# Designing a nanobody against a ribosomal protein, change by change

The target is a ribosomal protein from Ecdysozoa, and the sequence shown may be only one domain of it: MKVCVLGDQQHCDEANTCGIPCMNADDLKKLNKNKKLIKKLAKGYDAFLASEALIKQIPRILGPGLNKAGKFPSVVSHSESLAAKVEEIRSTIKFQMKKVSAYRIIRH

The binder is a nanobody, numbered here sequentially along its chain, and it starts as: DVQLQESGGGLVQAGGSLRLSCAASGSTLSDLYAGWWRQAPGKEREFVARINFIGSTYLADSVKGRFTISIDSAENTLALQMNRLKPEDTAVYYCFAYADRIYWGQGTQVTVSS

Computed backbone of the complex, before any changes:
């Protein structure tokens, strides 16, 4: 389960020390309107988290790319542990996959 | 399958420089999230630096201004240039790459003498 953080500086600092892939606001601006890079981002990860500070900017910067892929980010606040939020998302997706016929692929 | 091989470690005096290299096979590093961690004796692993697929770099506060991370796309190698080395930089340095999963190299020893 690959999660990427679209984070302000504090969340990106936390993500890097936890080994969680991240992109900051400047990174997102470099993706602006570049459909190939936005598609590569969307394909490279299963889920996204976004800082509260960035969530409203994401549609303007990334356009429909993540939304079209069904991967619009979940919000994370500074009062939450980033690692705990990532595990929450993994558990939610794992629960959803448990309801479908591919359920036993998740069990190792 | 991704394989990573570190090189360039060794013994250096404080204030000196070393350049670590990580050769990759089975994947193109410039498409990946990749970087370096280190582990000193008796300590937990510590994040050092990483570079993402758009070339954006991030370095830990303890190494900012002294270390530089880069990718040589032609050689498919990840580099860590370490300047103004301190004894506290002594550690085994591991490269990593985030492809279908996290892949790790075997590590290269860096020892900084006072």
């Amino acid at each position: 389960m690959k999660v990427c953080v679209l984070g302000d500086q504090q969340h990106c600092d936390e993500a890097n020390t936890c080994g969680i892939p991240c992109m900051n606001a400047d990174d997102l601006k470099k993706l602006n309107k570049n459909k190939k890079l936005i598609k590569k981002l969307a394909k490279g990860y299963d889920a996204f988290l976004a800082s509260e500070a960035l969530i409203k900017q994401i549609p303007r910067i990334l356009g429909p790319g993540l939304n079209k892929a069904g991967k619009f980010p979940s919000v994370v606040s500074h009062s939450e542990s980033l690692a705990a939020k990532v595990e929450e998302i993994r558990s939610t997706i794992k629960f959803q996959m448990k309801k479908v016929s591919a359920y036993r692929i998740i069990r190792h | 399958d991704v394989q990573l091989q570190e090189s360039g470690g060794g013994l250096v005096q404080a204030g000196g420089s070393l350049r670590l290299s990580c050769a990759a096979s089975g994947s193109t590093l410039s498409d990946l999230y990749a970087g370096w961690w280190r582990q000193a004796p008796g300590k937990e692993r510590e994040f050092v630096a990483r570079i993402n697929f758009i070339g954006s770099t991030y370095l830990a506060d303890s190494v900012k201004g002294r270390f530089t991370i880069s990718i040589d796309s032609a050689e498919n190698t990840l580099a860590l240039q370490m300047n103004r080395l301190k004894p506290e930089d002594t550690a085994v340095y591991y490269c990593f790459a985030y492809a279908d999963r996290i892949y790790w190299g075997q590590g290269t020893q860096v020892t900084v003498s006072s």

Every structure and every binding outcome below is computed; none has been measured.

## Ile54→Thr and Tyr98→Trp

What happens when a greasy CDR2 residue becomes small and polar while a CDR3 tyrosine becomes a larger aromatic? The design ranks worse than the starting design, which remains the baseline. Ile54 packs against the target's Met23, Asp27 and Lys30, whereas Thr54 makes only slight contact there. Trp98 keeps Tyr98's packing on Lys2 and Pro21 and adds hydrogen bonds, one of them to the backbone of Gly19. The likelier weak point is therefore threonine, which offers less nonpolar surface, though the pair was not separated.

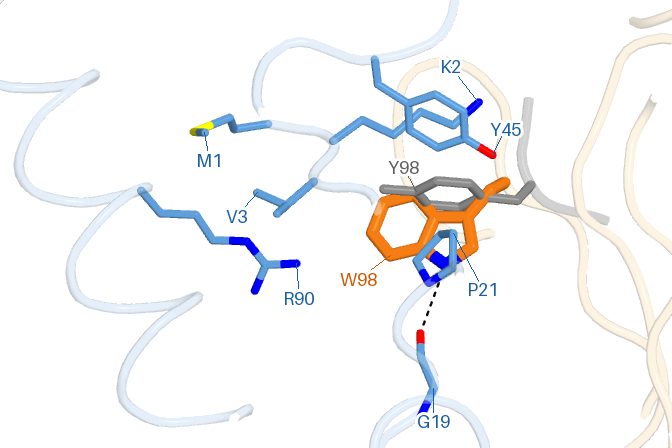
Tyr98→Trp, with the old side chain in gray, the new one in orange and target residues including Lys2, Gly19 and Pro21 in blue. Only one of the repeated predictions is pictured each time, with dashes for its possible hydrogen bonds; the text goes by what most predictions agree on, which may be fewer bonds.

## Arg50→Ser and Phe53→Tyr

Can CDR2 give up a large charged side chain at one position and gain a hydroxyl at another? This design ranks better, and both changes carry forward into a new baseline. Arg50 hydrogen-bonds to the target's Asn16, which Ser50 only grazes. Tyr53 still packs on Met23, Lys40 and Leu41, and now hydrogen-bonds to the backbone of Leu37. Nearby, Ser56 gains a hydrogen bond to Lys30, and Tyr58 shifts its packing from Asp13 and Asn16 to Cys22. The added hydroxyl may help by pairing polarity with an aromatic ring, but the two changes share the credit.

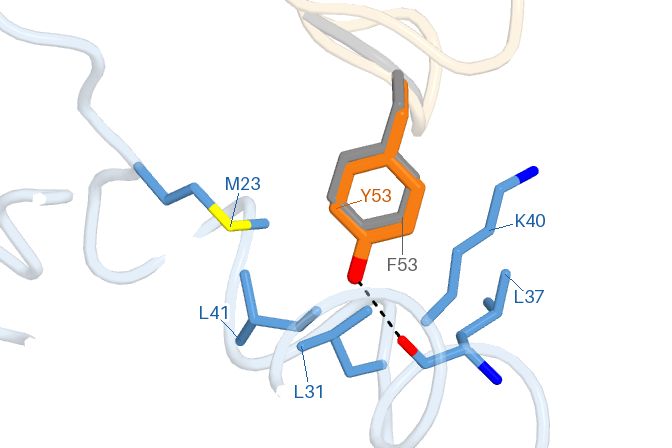
Phe53→Tyr beside the target's Met23, Leu37, Lys40 and Leu41.

## Asp31→Ser and Tyr53→Met

Does the design need the negative charge in CDR1, or the aromatic ring at position 53? It ranks about the same without either, and the baseline stays. Asp31 forms a salt bridge with the target's Lys40, while Ser31 has only a light touch on it. Met53 keeps its packing on Lys40 and Leu41 but loses Met23 and the hydrogen bond to Leu37's backbone. Elsewhere, Ser50 picks up a hydrogen bond to Asn16 and Asn52 one to the backbone of Cys22. Those gains may offset the losses.

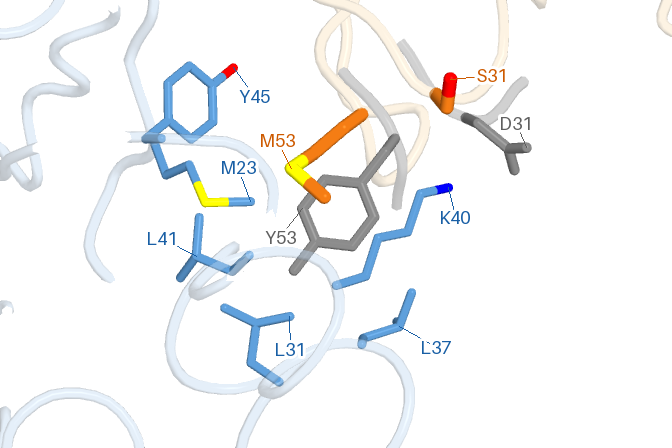
Tyr53→Met and Asp31→Ser near the target's Met23, Leu37, Lys40 and Leu41.

## Ser56→Phe and Tyr58→Met

Could more hydrophobic bulk at the end of CDR2 serve this surface? The design ranks far worse, so neither change is kept. In the baseline, Ser56 hydrogen-bonds to the target's Asp27 and Lys30, while Tyr58 packs on Cys22 and hydrogen-bonds to Asp27 and to the backbone of Asn24. The model cannot place the new pair reliably, so there are no new contacts to interpret. One plausible reason is that neither phenylalanine nor methionine can replace those side-chain hydrogen bonds.

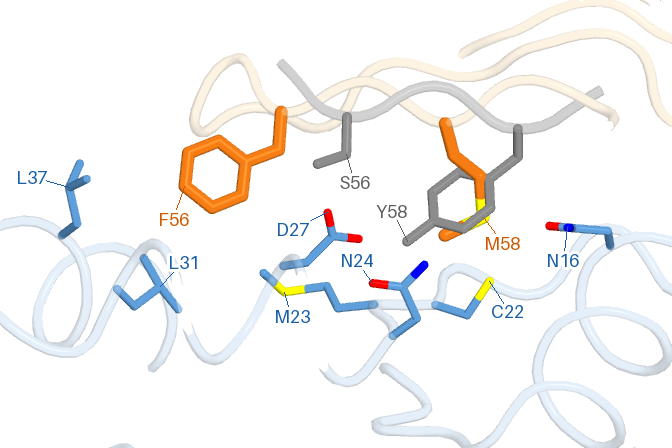
Tyr58→Met and Ser56→Phe near the target's Cys22, Asn24 and Asp27.

## Phe96→Trp and Asp100→Trp

What do two tryptophans do in CDR3, at positions that hardly meet the target? The design ranks worse, and the baseline is unchanged. Residue 96 has no lasting contact with the target before or after, and residue 100 merely brushes Lys2 in both versions. Tyr98 loses its packing on the target's Tyr45, a modest change that does not fully explain the result.

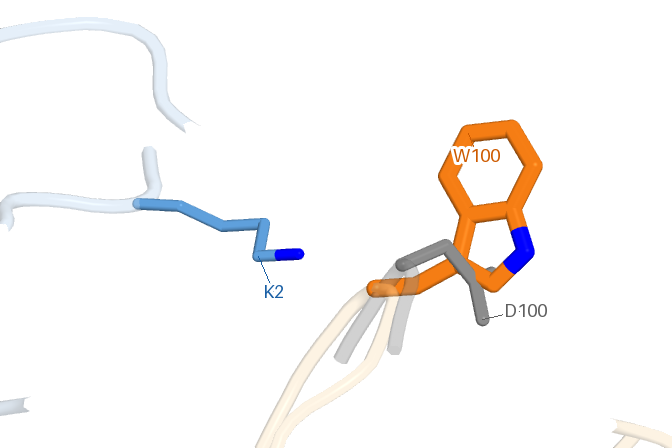
Asp100→Trp beside the target's Lys2.

## Tyr33→Pro and Tyr58→Arg

Can a positive charge at position 58 exploit the target's Asp27 while proline replaces a CDR1 tyrosine? The design ranks far worse, and both changes are dropped. Arg58 does form a salt bridge with Asp27 and still packs on Cys22, but the hydrogen bond to Asn24's backbone is gone. Pro33 keeps the packing on Pro21 and loses Tyr33's hydrogen bond to Asn16, as expected of a side chain with no polar group. The new salt bridge evidently does not rescue the pair.

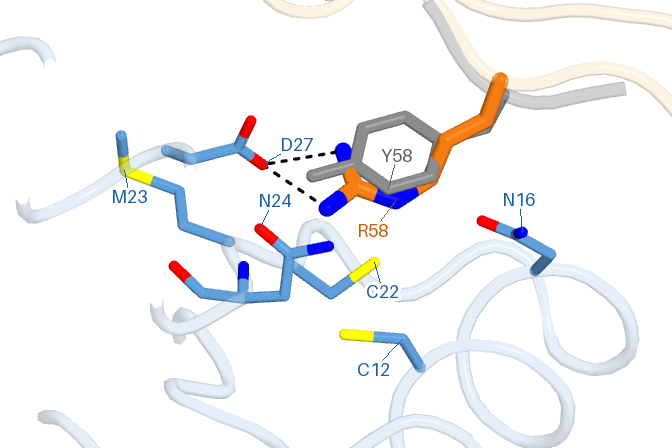
Tyr58→Arg near the target's Asn16, Cys22, Asn24 and Asp27.

## Ser56→Val and Tyr58→Lys

Does a slimmer hydrophobic residue at 56, with lysine at 58, fare any differently? This design ranks worse, leaving the baseline in place. Val56 packs on the target's Asp27 but gives up Ser56's hydrogen bonds to Asp27 and Lys30. Lys58 has only faint contact with Asn16, Cys22 and Asp27. The whole pose shifts, and hydrogen bonds from Tyr33 to Asn16 and from Asn52 to Asp27 disappear. Losing serine's polarity and tyrosine's aromatic surface together is a reasonable explanation.

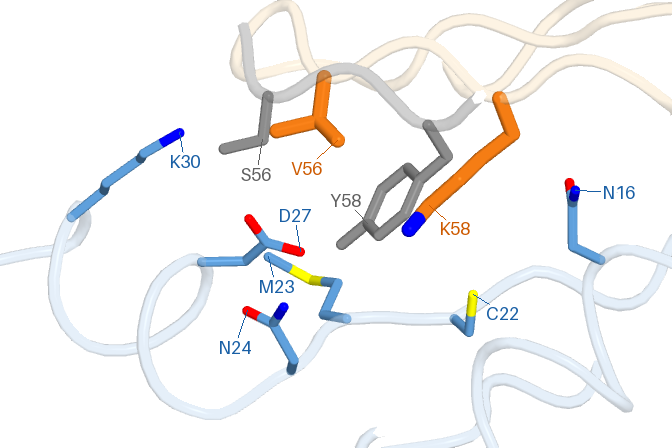
Tyr58→Lys and Ser56→Val near the target's Asn16, Cys22, Asp27 and Lys30.

## Tyr33→Arg and Tyr53→Gly

What if one tyrosine becomes a long cation and another loses its side chain altogether? The design ranks far worse, and the baseline holds. Tyr33 had joined a hydrogen bond to the target's Asn16 with packing on Pro21; Tyr53 had covered Met23, Lys40 and Leu41. With the changes, no dependable pose emerges. Glycine has no side chain with which to cover that patch, which probably contributes, but arginine's share is unknown.

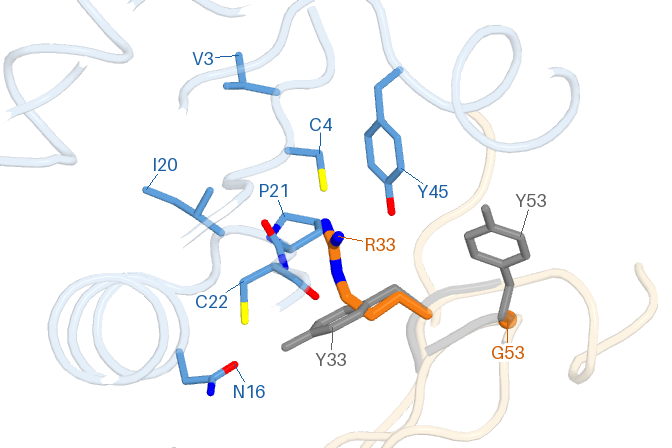
Tyr33→Arg and Tyr53→Gly, laid onto the earlier design's pose, with target residues including Asn16, Pro21 and Cys22.

## Phe96→Asn and Ile102→Arg

Can polar residues in and near CDR3 improve on two hydrophobic ones that make no steady contact with the target? The design ranks better, and both changes join the baseline. Arg102 now packs on the target's Gly19 and hydrogen-bonds to its backbone, while Asn96 remains without a lasting contact. Ser50 also gains a hydrogen bond to Asn16, although Tyr98 loses its packing on Tyr45. Arginine's reach and polarity offer a likely reason, but Asn96 could contribute in ways the contacts do not show.

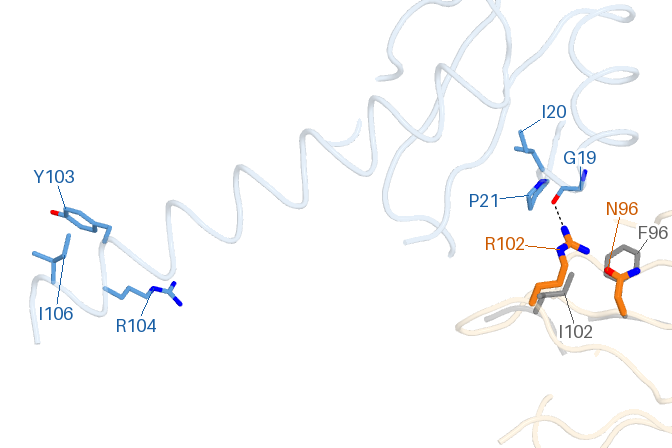
Ile102→Arg and Phe96→Asn, with the target's Gly19, Ile20 and Pro21 among the residues drawn.

## Ala34→Val and Tyr58→Trp

Is a larger aromatic at position 58 worth the loss of tyrosine's hydroxyl? Paired with a small CDR1 change, it ranks better, and both changes are carried forward. Tyr58 packs on the target's Cys12, Asn16 and Cys22 and hydrogen-bonds to Asp27 and Asn24's backbone. Trp58 loses those hydrogen bonds but keeps the packing and extends it to Asn24. Its broader aromatic surface may compensate. Residue 34 has no steady target contact in either form, so any contribution from valine is not visible here.

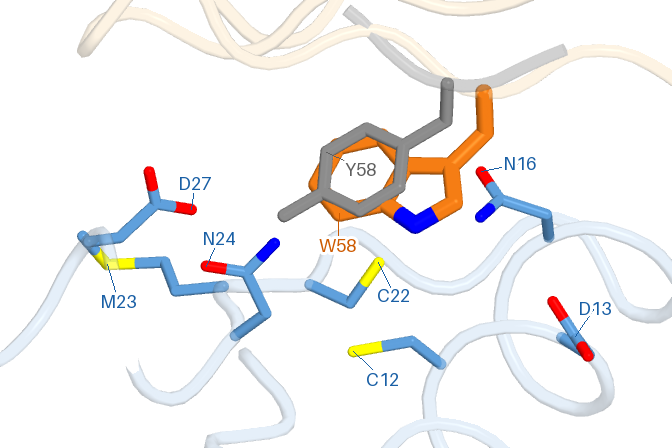
Tyr58→Trp near the target's Cys12, Asn16, Cys22 and Asn24.

## Asp100→Gly and Arg102→Tyr

Can tyrosine do arginine's job at position 102? With glycine at 100, the design ranks about the same, so the baseline keeps Asp100 and Arg102. Tyr102 packs on the target's Gly19 and Pro21 and hydrogen-bonds to Gly19's backbone, where Arg102 packs on Gly19 alone. Against that, Ala99's backbone loses its hydrogen bond to Lys2. Gly100, like Asp100, only skims Lys2. The gains and losses may roughly cancel.

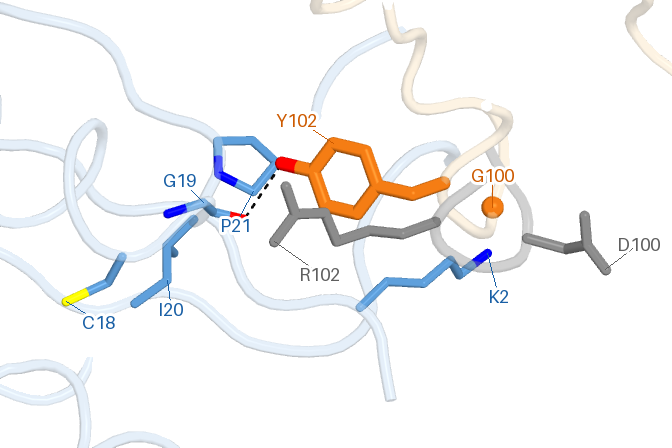
Arg102→Tyr and Asp100→Gly near the target's Lys2, Gly19 and Pro21.

## Trp58→His and Asp100→Glu

Would a smaller, more polar ring suit position 58? The design ranks worse, and Trp58 stays in the baseline. His58 hydrogen-bonds to the target's Asp13 and packs on Asp13 and Asn16, but it gives up tryptophan's packing on Cys12, Cys22 and Asn24. The smaller ring's reduced coverage is a likely cause. Glu100 makes the same slight contact with Lys2 as Asp100, so its effect is unclear.

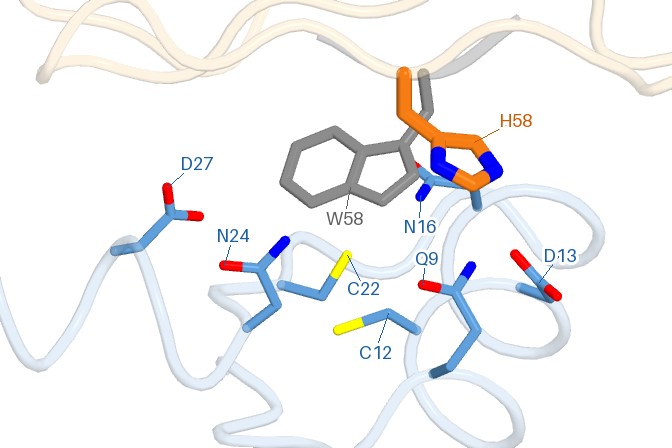
Trp58→His near the target's Cys12, Asp13, Asn16 and Cys22.

## Asn52→Ala and Ile54→Leu

How much depends on a CDR2 asparagine, and on the exact shape of its greasy neighbor? This design ranks far worse, and neither change is kept. Asn52 hydrogen-bonds to the target's Asp27 and to Cys22's backbone; Ala52 barely meets either residue. Leu54 retains packing on Lys30 and Leu31 but loses Met23, Asp27 and Leu37. Alanine cannot make the side-chain hydrogen bonds, a probable part of the drop, with leucine's poorer coverage perhaps adding to it.

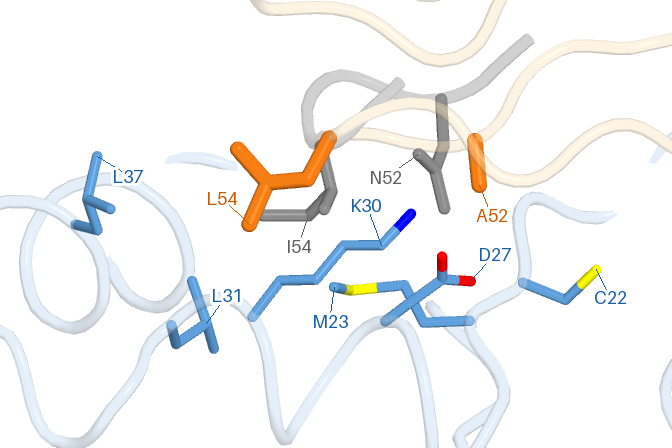
Ile54→Leu and Asn52→Ala near the target's Cys22, Met23, Asp27 and Lys30.

## Ser50→Asp and Tyr53→Phe

Does a negative charge fit at position 50, and does Tyr53 need its hydroxyl? Together the changes rank worse, and the baseline stands. Ser50 hydrogen-bonds to the target's Asn16, while Asp50 only packs on it. Phe53 keeps Met23, Lys40 and Leu41 but loses its packing on Leu37 and the hydrogen bond to that residue's backbone. Lost polar contacts at both positions could explain the result, without showing which matters more.

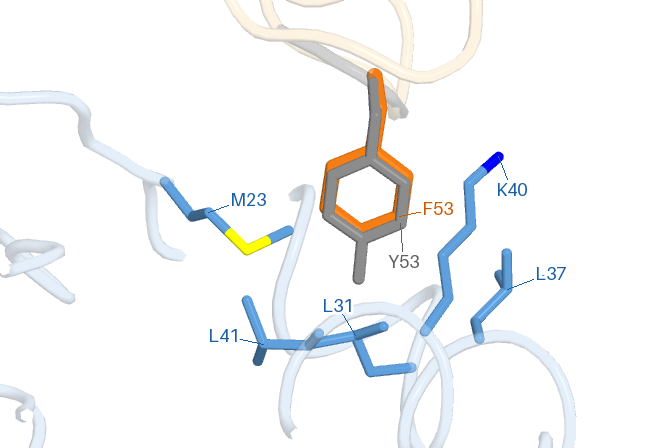
Tyr53→Phe beside the target's Met23, Leu37, Lys40 and Leu41.

## Tyr33→Leu and Tyr98→Met

Can flexible hydrophobic side chains replace two tyrosines? The design ranks far worse, and both tyrosines remain in the baseline. Leu33 keeps packing on the target's Pro21 but loses Cys22 and the hydrogen bond to Asn16. Met98 holds on to Lys2 and loses Pro21 and Tyr45. Asn52's hydrogen bond to Cys22's backbone also goes. The missing aromatic surface is a natural suspect, shared between the two positions.

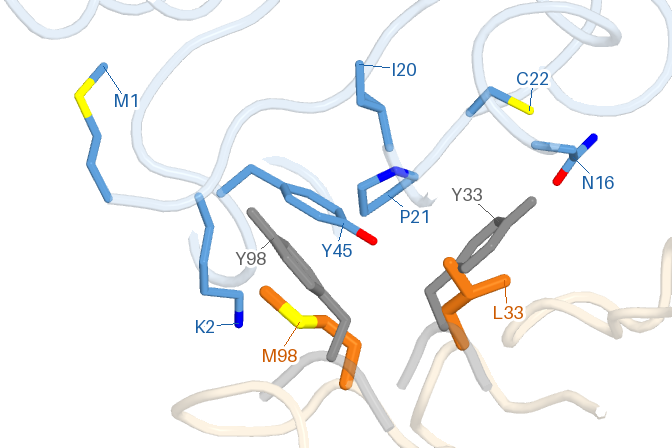
Tyr98→Met and Tyr33→Leu near the target's Lys2, Asn16, Pro21 and Tyr45.

## Ser50→Lys and Asn52→Asp

What do opposite charges do at two nearby CDR2 positions? The design ranks far worse, and the baseline is untouched. Ser50's hydrogen bond to the target's Asn16 and Asn52's to Asp27 and Cys22's backbone are no longer supported by a trustworthy pose. Asp52 would bring a negative charge toward the target's own Asp27, so repulsion is a plausible factor, though Lys50 may be equally to blame.

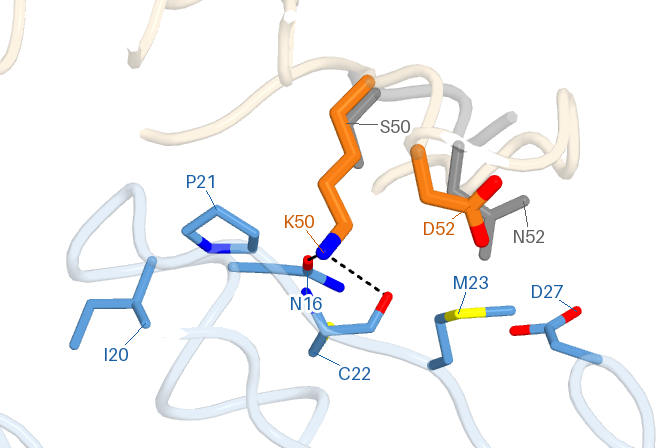
Asn52→Asp and Ser50→Lys near the target's Asn16, Cys22 and Asp27.

## Asp31→Glu and Asn52→Gln

If the chemistry stays the same, does a slightly longer side chain matter? The design ranks far worse, and the shorter residues stay. Asp31 had a salt bridge with the target's Lys40, and Asn52 had its hydrogen bonds to Asp27 and Cys22's backbone. The model finds no convincing arrangement for the longer pair. Size is the obvious difference, and it may be poorly tolerated at one or both positions.

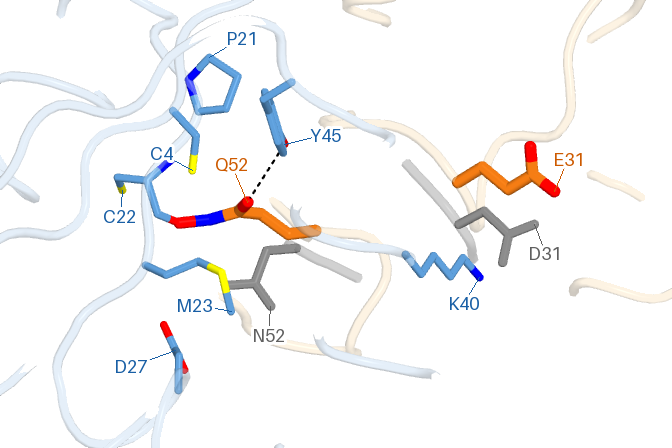
Asn52→Gln and Asp31→Glu near the target's Cys22, Asp27 and Lys40.

## Tyr53→Phe and Asp100→Gln

How does Phe53 fare when its partner is a neutral residue at position 100? The design ranks about the same, so the baseline keeps Tyr53 and Asp100. Phe53 again packs on the target's Met23, Lys40 and Leu41, without the Leu37 packing or backbone hydrogen bond. Gln100 has the same passing contact with Lys2 as Asp100. The retained aromatic packing may account for much of position 53's value.

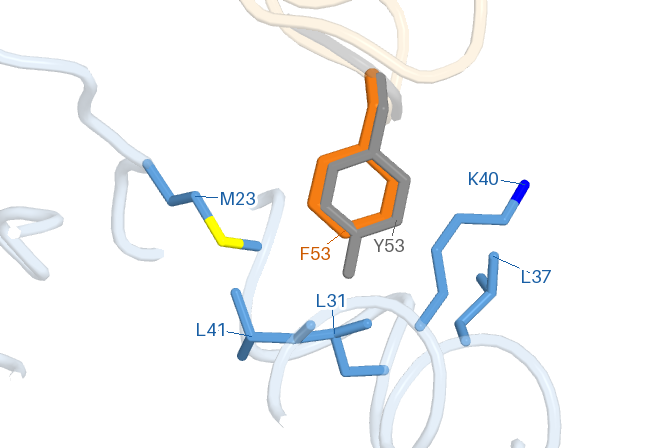
Tyr53→Phe beside the target's Met23, Leu37, Lys40 and Leu41.

## The best design

The overall best is the baseline carrying Ala34→Val, Arg50→Ser, Phe53→Tyr, Tyr58→Trp, Phe96→Asn and Ile102→Arg. It ranks far better than the starting design, with a confidently predicted interface: DVQLQESGGGLVQAGGSLRLSCAASGSTLSDLYVGWWRQAPGKEREFVASINYIGSTWLADSVKGRFTISIDSAENTLALQMNRLKPEDTAVYYCNAYADRRYWGQGTQVTVSS

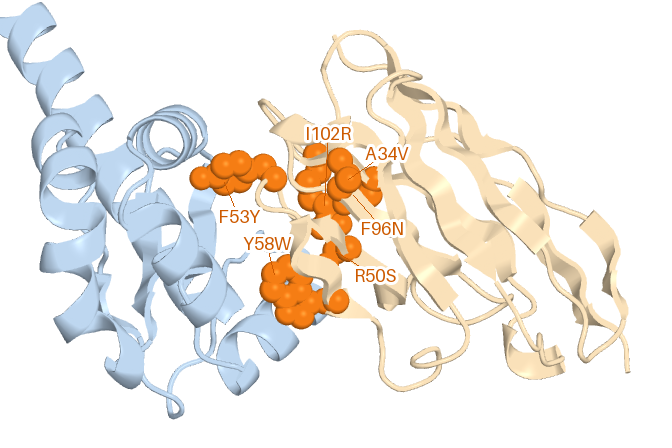
The whole modelled complex, with the target in pale blue, the binder in pale orange and the side chains that differ from the start as orange spheres.

## What this target wants from a binder

The predictions favor a CDR2 that combines greasy packing with short polar side chains. At position 54, isoleucine covers the target's Met23, Asp27 and Lys30 better than threonine or leucine. At 52, asparagine is the residue to keep: alanine, aspartate and glutamine all appear in designs that rank far worse, though always with a partner change. Serine suits 56, where phenylalanine and valine both coincide with losses, and serine also looks preferable to aspartate or lysine at 50.

Aromatic rings matter around this core. Tryptophan is favored at 58, where it packs along Cys12, Asn16, Cys22 and Asn24; methionine, arginine, lysine and histidine all sit in lower-ranking designs. Tyrosine is the safest choice at 33, beside Asn16 and Pro21, and at 98, beside Lys2 and Pro21. Position 53 is more forgiving: tyrosine is a good choice, phenylalanine and methionine can hold rank in some pairings, and glycine is best avoided.

At the edges, a polar side chain that reaches Gly19 suits position 102, with arginine or tyrosine both workable. Asp31 pairs sensibly with Lys40, yet serine with Met53 ranks about the same, so that salt bridge may not be essential. Position 100 tolerates glycine or glutamine in the pairings tried, while tryptophan at both 96 and 100 is unfavorable.

Above all, the predictions advise against trading away the hydrogen bonds around Asn16, Cys22 and Asp27 for bulk or charge. Since every design here changes two residues at once, these are preferences to test individually, not settled rules.